# Reading side-chain changes in a minibinder for a DUF6017 protein

The target, from a DUF6017 domain-containing protein of Bacillota: MAQESEDDKIRCDEMEQYSILEETVKQNIDYDVLLQSYPNEVQLVQGIYELIVETVAYTGKKLVIASNELPTEFVKNRFMKLNFMHIQYVISSMKKNTTEIKNIKKYLLAALYNAPATMQGYYQAAVNHDMQDW

The starting binder, 75 residues long: NTRRLIRKAKEYRAKAKEKAAKSKDGAKAQRLKALAKLIMRYIKRFEAKLANGEEDDDDEEEQMNLRMVMVMVKQ

In silico complex, binder last:
């Protein structure tokens, strides 16, 4: 009675794990609200979401971001911390960018990967100023 | 210091909800509501950590993140 394939069980488990990652990323970045927040950029919001899911679901040992080869687990951990604030920052930065983007996937990967550090640099002066009253 | 940050965060959450209600731009209103929601998530995390007496390196980064969200609401 060997009716069941171990490959079928592994495939089903991988699909379930992928669905869990999809829902987790949606909750982390507040995806449905992002769609409502950027009604004229739905394709961009969807593309960012799909790229984050693809990245956190990636099973290889190394990922290339901005021409740098990085350990996959380091990149995945960083992408799992992205939230609505980071996505808003990335979209705003793209809208201010007047140069032609020839490879949108590479651009977004770099922007998302760097967003936590770039945002801190961008906002540090405003935070310091506002903390005078806190 | 964390207690002062939580108090300020609650003020900015209320400001974000008020700005969202006054906004004539529906997309901007949704973004402000999302920022208010994010502030509340940070408040809950910090309140839980205070109740348990926990502190780690992520607290400093998360405090900066909360301060950045508050600046975003102000602007």
């Amino acid at each position: 009675m060997a009716q069941e394939s171990e490959d079928d069980k592994i495939r089903c488990d991988e699909m379930e794990q992928y669905s869990i990652l999809e829902e987790t990323v949606k909750q982390n970045i507040d995806y449905d609200v992002l769609l409502q927040s950027y009604p004229n950029e739905v394709q961009l919001v969807q593309g960012i979401y799909e790229l984050i899911v693809e990245t956190v679901a990636y099973t290889g040992k190394k990922l290339v971001i901005a021409s740098n080869e990085l350990p996959t687990e380091f990149v995945k951990n960083r992408f799992m911390k992205l939230n609505f604030m980071h996505i808003q920052y990335v979209i705003s930065s793209m809208k201010k960018n007047t140069t032609e983007i020839k490879n949108i996937k590479k651009y977004l990967l770099a922007a998302l990967y760097n967003a936590p550090a770039t945002m801190q640099g961008y906002y540090q002066a405003a935070v310091n100023h506002d903390m005078q009253d806190w | 210091n964390t207690r002062r940050l939580i108090r300020k965060a609650k003020e900015y959450r209320a400001k974000a909800k008020e700005k969202a209600a006054k906004s004539k731009d529906g997309a901007k209103a949704q973004r402000l509501k999302a920022l208010a929601k994010l502030i509340m998530r940070y408040i809950k995390r910090f309140e839980a950590k205070l109740a348990n007496g926990e502190e780690d390196d992520d607290d400093e980064e998360e405090q900066m993140n909360l301060r950045m969200v508050m600046v975003m609401v102000k602007q």

The site on the target includes a largely polar stretch from D30 to N40, a patch around F84 and M85, and a helix running through M119, Y123, V127 and D130 toward the terminal W134. The binder's first helix lies beside W134, its second faces the polar stretch and F84, and its third covers M85 and the target helix.

All structures and binding effects here are model predictions, not experimental findings. Each variant makes replacements in the binder and is compared with the template, the best design so far.

## Variant 1

Q: What does R31Y do?

A: It is predicted to destabilize the complex. Binder R31 hydrogen-bonds to the target's S37 backbone and lies against S37, Y38 and F84. Tyrosine keeps F84 and reaches Q88 but gives up S37 and Y38, suggesting that its bulky ring suits this spot less well than a flexible chain.

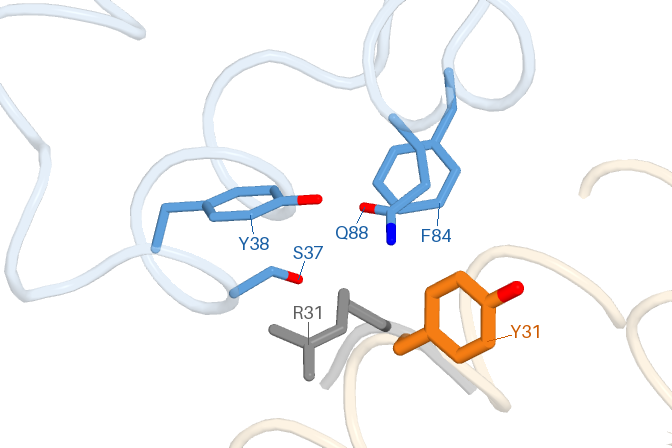
R31Y near target S37, Y38, F84 and Q88, with the old side chain gray, the new one orange and target residues blue. The close-ups each come from a single predicted structure, whose polar contacts are dashed; some don't hold up in repeat predictions, and the text doesn't count them.

## Variant 2

Q: How do K8R, Q30S and R31K fare together?

A: This variant is more likely to bind, by the model, and becomes the template. R8 stays against target W134, while S30 keeps Q36 and adds S37. K31 retains arginine's neighbors without its backbone hydrogen bond, and binder Y12 gains a hydrogen bond to target D130. No single replacement can be credited.

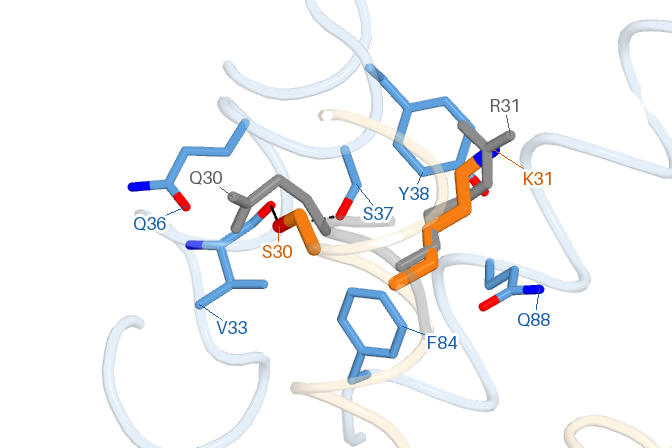
R31K and Q30S with target V33, Q36, S37, Y38, F84 and Q88.

## Variant 3

Q: What follows from A34G?

A: The replacement is predicted to stabilize the complex and is carried forward. Alanine rests on target F84, whereas glycine only grazes V33, Q36 and S37. Nearby contacts rearrange: binder K37 gains a salt bridge to target D32 and touches V33, and S30 trades Q36 for P39. Glycine usually weakens a helix, but losing the methyl group may let this one settle differently on the target.

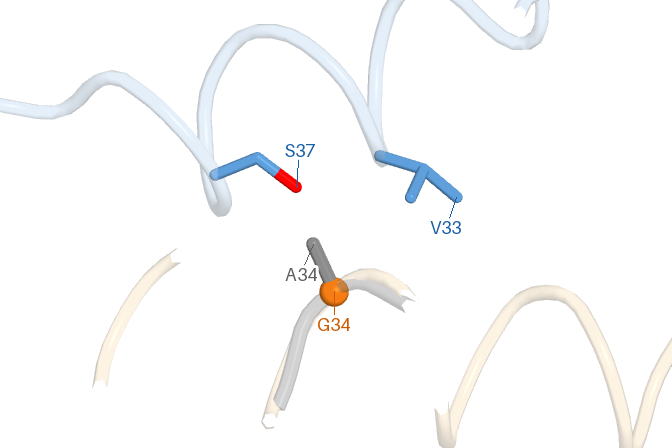
A34G beside target V33 and S37, with the old binder laid onto the new pose.

## Variant 4

Q: What is the effect of K31Q?

A: Predicted stability is essentially unchanged, so the template stays. In its current pose, binder K31 touches target Y38 and sits near the like-charged K95. Glutamine keeps Y38 and removes that charge pairing, which suggests that the repulsion costs little.

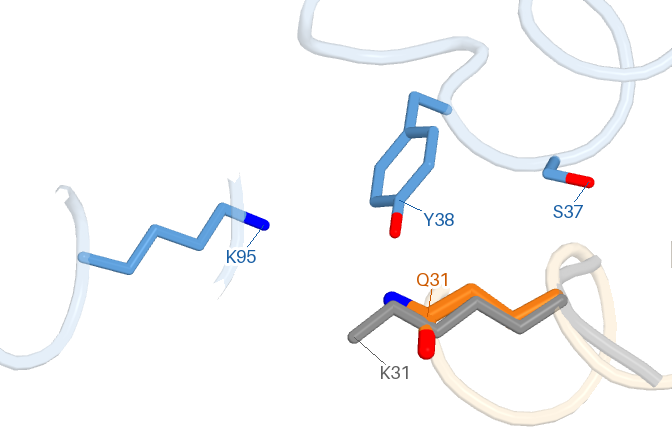
K31Q with target S37, Y38 and K95.

## Variant 5

Q: How does V71I compare with the template?

A: It is about as likely to bind, by the model, and is not kept. Both side chains touch target Y123 and A126, with isoleucine exchanging V127 for D130. The extra carbon seems to fit without adding useful hydrophobic contact.

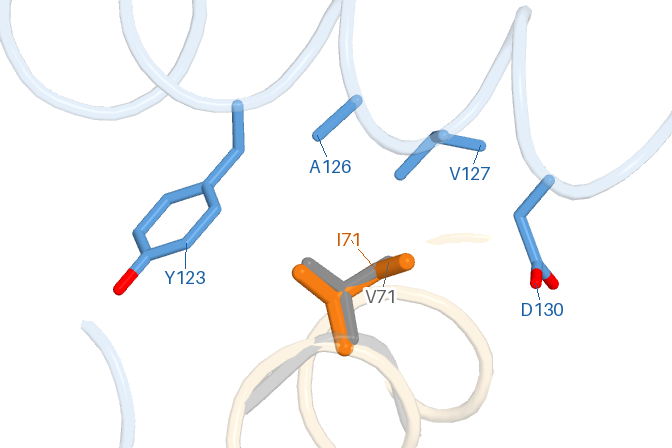
V71I with target Y123, A126, V127 and D130.

## Variant 6

Q: What happens with R4P, L35M and K37Y?

A: The combination is predicted to destabilize the complex severely. In the template, R4 touches target W134, L35 touches F84, and K37 pairs with D32. The variant cannot be placed reliably, so its contacts are unknown. Proline may disturb the first helix and tyrosine cannot form the salt bridge, but their effects are not separated.

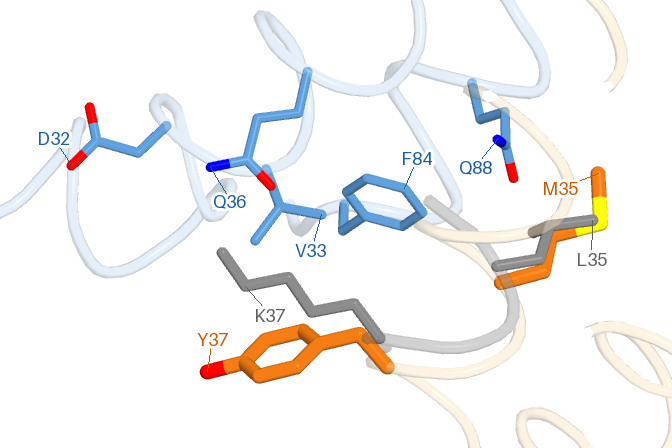
K37Y and L35M with target D32, V33, Q36, F84 and Q88.

## Variant 7

Q: What do R8M, K33Q and L38F do together?

A: They make the binder far less likely to bind, by the model. M8 still meets target W134, and position 33 loses only a glancing contact with Q36. F38 lies against N83 and M85 in place of leucine's D30 and F84. The binder's Y12 hydrogen bond to D130 and K37 salt bridge to D32 both disappear. The larger ring may shift the binder, though any of the replacements could contribute.

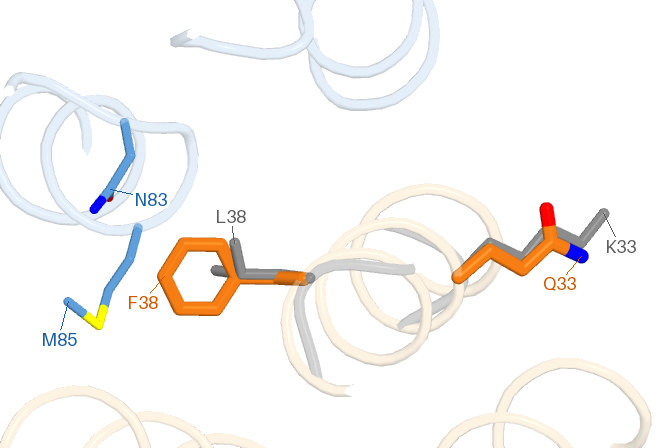
L38F and K33Q with target N83 and M85, the old binder laid onto the new pose.

## Variant 8

Q: What comes of M72P?

A: A large destabilization of the complex is predicted. Binder M72 lies against target M85 and Y123, while the proline variant has no dependable pose. Proline lacks both methionine's reach and the backbone NH that a helix uses for hydrogen bonding, so it probably disrupts this part of the third helix.

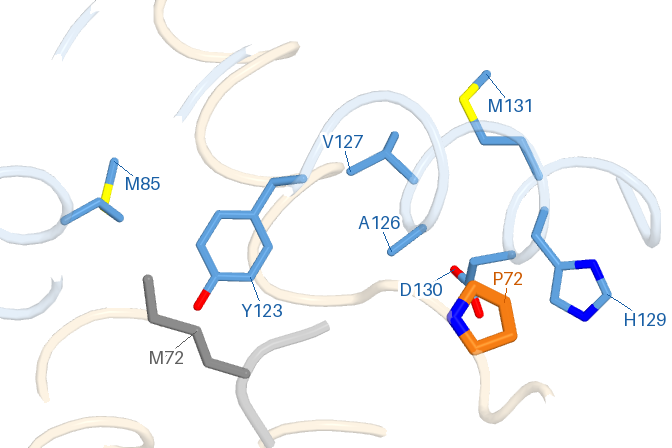
M72P laid onto the earlier design's pose, with target M85, Y123, A126, V127, H129, D130 and M131.

## Variant 9

Q: How does K31H fare?

A: The model finds it about equally likely to bind, and lysine stays. Histidine keeps target Y38 and adds a hydrogen bond to Q88. A new bond need not bring a net gain, perhaps because exposed polar groups already bond well with water.

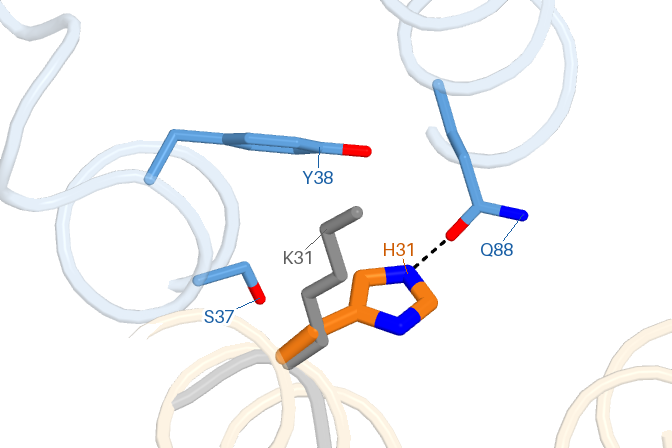
K31H with target S37, Y38 and Q88.

## Variant 10

Q: What does K31V do?

A: Valine is predicted to destabilize the complex. It still touches target Y38, and binder S30 gains S37, so the contacts do not explain the loss. Valine's short, branched, nonpolar side chain may suit this helical position and its polar surroundings poorly.

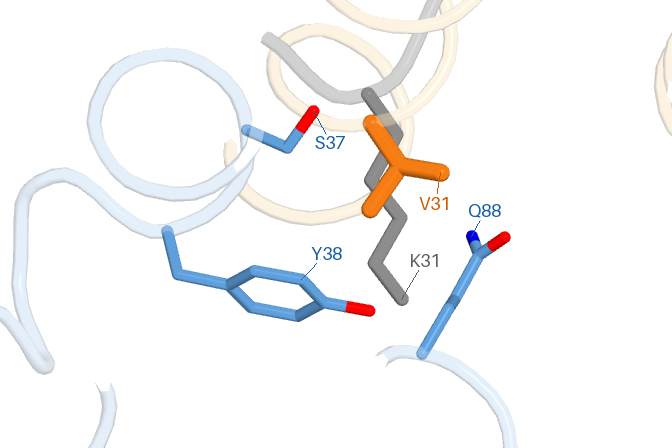
K31V with target S37, Y38 and Q88.

## Variant 11

Q: What is the effect of K37A?

A: The variant is less likely to bind, by the model. Lysine forms a salt bridge with target D32 and leans on V33, whereas alanine merely brushes Q36. This lone replacement suggests that lysine's charge, reach or both matter here.

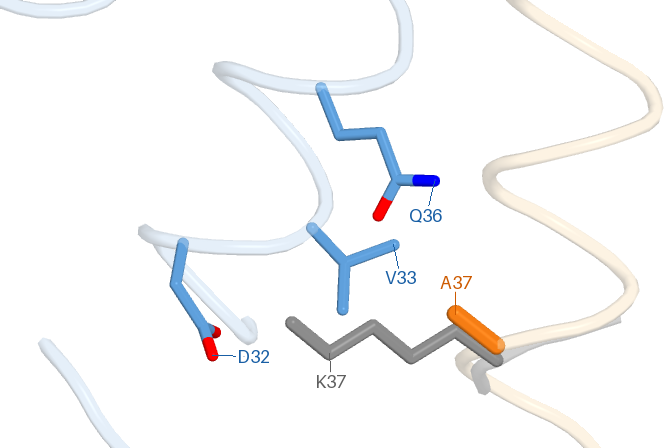
K37A with target D32, V33 and Q36.

## Variant 12

Q: What follows from R4K, S30K and K33H?

A: Together they are predicted to destabilize the complex. K4 keeps target W134 and adds a hydrogen bond to its backbone, K30 keeps P39, and H33 skims Q36 as lysine does. With contacts retained or gained, neither the cause nor the responsible replacement is evident.

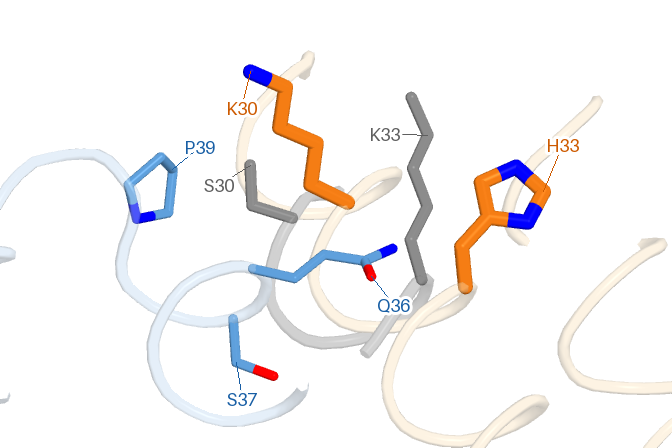
S30K and K33H with target Q36, S37 and P39.

## Variant 13

Q: How does K31N compare?

A: By the model, asparagine leaves the binder less likely to bind. Lysine's contact with target Y38 gives way to faint touches on S37, Y38 and Q88. Since glutamine is tolerated and carries the same amide on a longer chain, asparagine is probably too short.

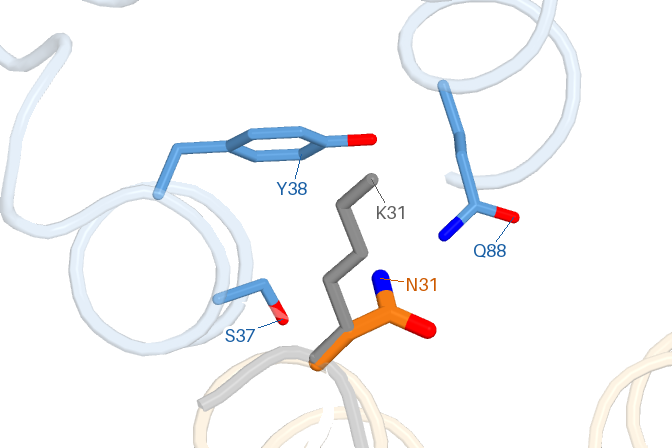
K31N with target S37, Y38 and Q88.

## Variant 14

Q: What happens with M72L?

A: Leucine is predicted to stabilize the complex, and this variant becomes the template. L72 keeps target M85 and Y123 and adds Q88, while binder K31 gains a hydrogen bond to target Y38. Leucine is hydrophobic, favors helices and is less flexible than methionine, so it may fill this space more snugly.

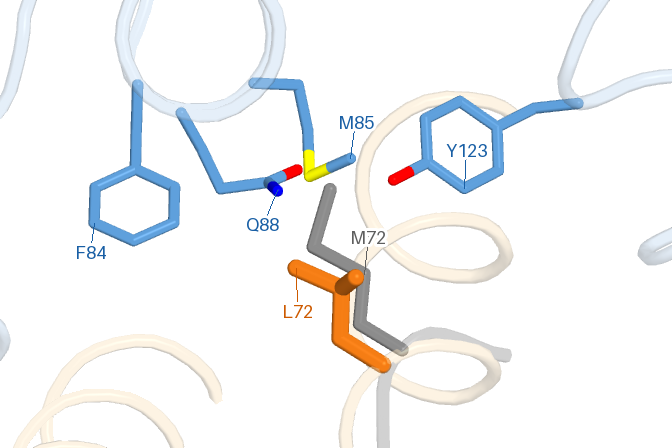
M72L with target F84, M85, Q88 and Y123.

## Variant 15

Q: What does R67K do?

A: It leaves the predicted stability about level and is not adopted. Lysine keeps target V127 and W134 but loses M131. Binder Y12 picks up M131 while dropping its hydrogen bond to D130. Either long, basic side chain appears adequate at position 67.

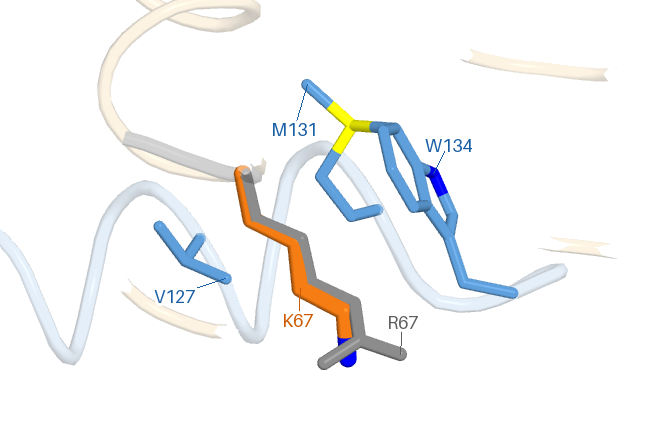
R67K with target V127, M131 and W134.

## Variant 16

Q: How do K31I, R67N and M68E fare together?

A: The variant is much less likely to bind, by the model, and the template stands. No trustworthy pose emerges to show new contacts. Isoleucine cannot make K31's hydrogen bond to target Y38, and asparagine lacks R67's reach across V127, M131 and W134. Glutamate puts a charge where M68 meets the hydrophobic M85, M119 and Y123. Each is a plausible cause, but none is isolated.

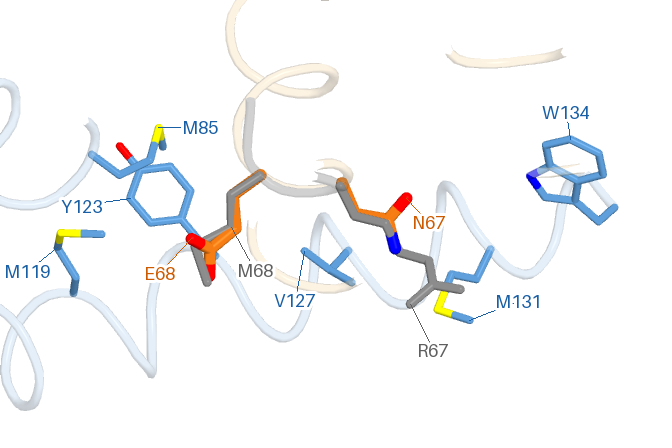
M68E and R67N with target M85, M119, Y123, V127, M131 and W134.

## The best design and what the target wants

Variant 14 is the best overall, carrying K8R, Q30S, R31K, A34G and M72L. By the model, it is far more likely to bind than the starting design, and its interface is predicted with confidence.

Its sequence: NTRRLIRRAKEYRAKAKEKAAKSKDGAKASKLKGLAKLIMRYIKRFEAKLANGEEDDDDEEEQMNLRMVMVLVKQ

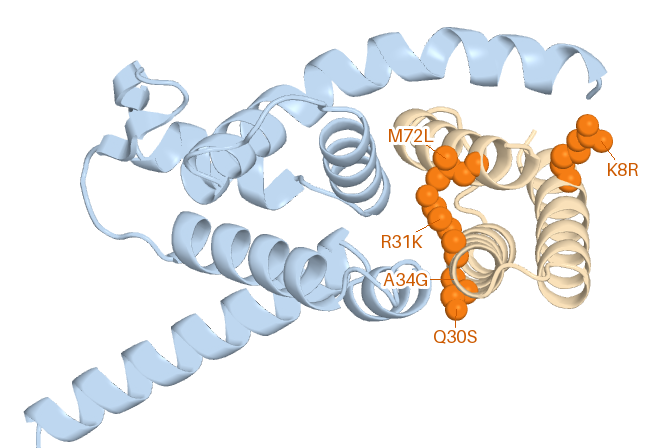
The whole final complex, with the target pale blue, the binder pale orange and side chains that differ from the start as orange spheres.

The predictions favor a hydrophobic face on the third helix. Binder M64, M68, V69, V71 and L72 cover a target surface that includes M85, M119, Y123 and V127. Leucine is preferred to methionine at 72, and valine or isoleucine serves at 71. Binder L35 and L38 meet target F84, while L5, R8, R67 and M70 surround W134, with lysine also acceptable at 67.

Around this core, the favored design matches the target's acidic residues: binder K37 pairs with D32, R41 with D30 and D32, and K74 with D130, which also hydrogen-bonds to binder Y12. Of these, only K37 is tested alone. Glycine is favored over alanine at 34, and position 31 suits a polar side chain of moderate reach, such as lysine, glutamine or histidine.

The predictions argue against proline at 72, alanine at 37, and valine, asparagine or tyrosine at 31. Proline at 4, a ring at 38 and a charge at 68 are also suspect, although each appears only alongside other replacements.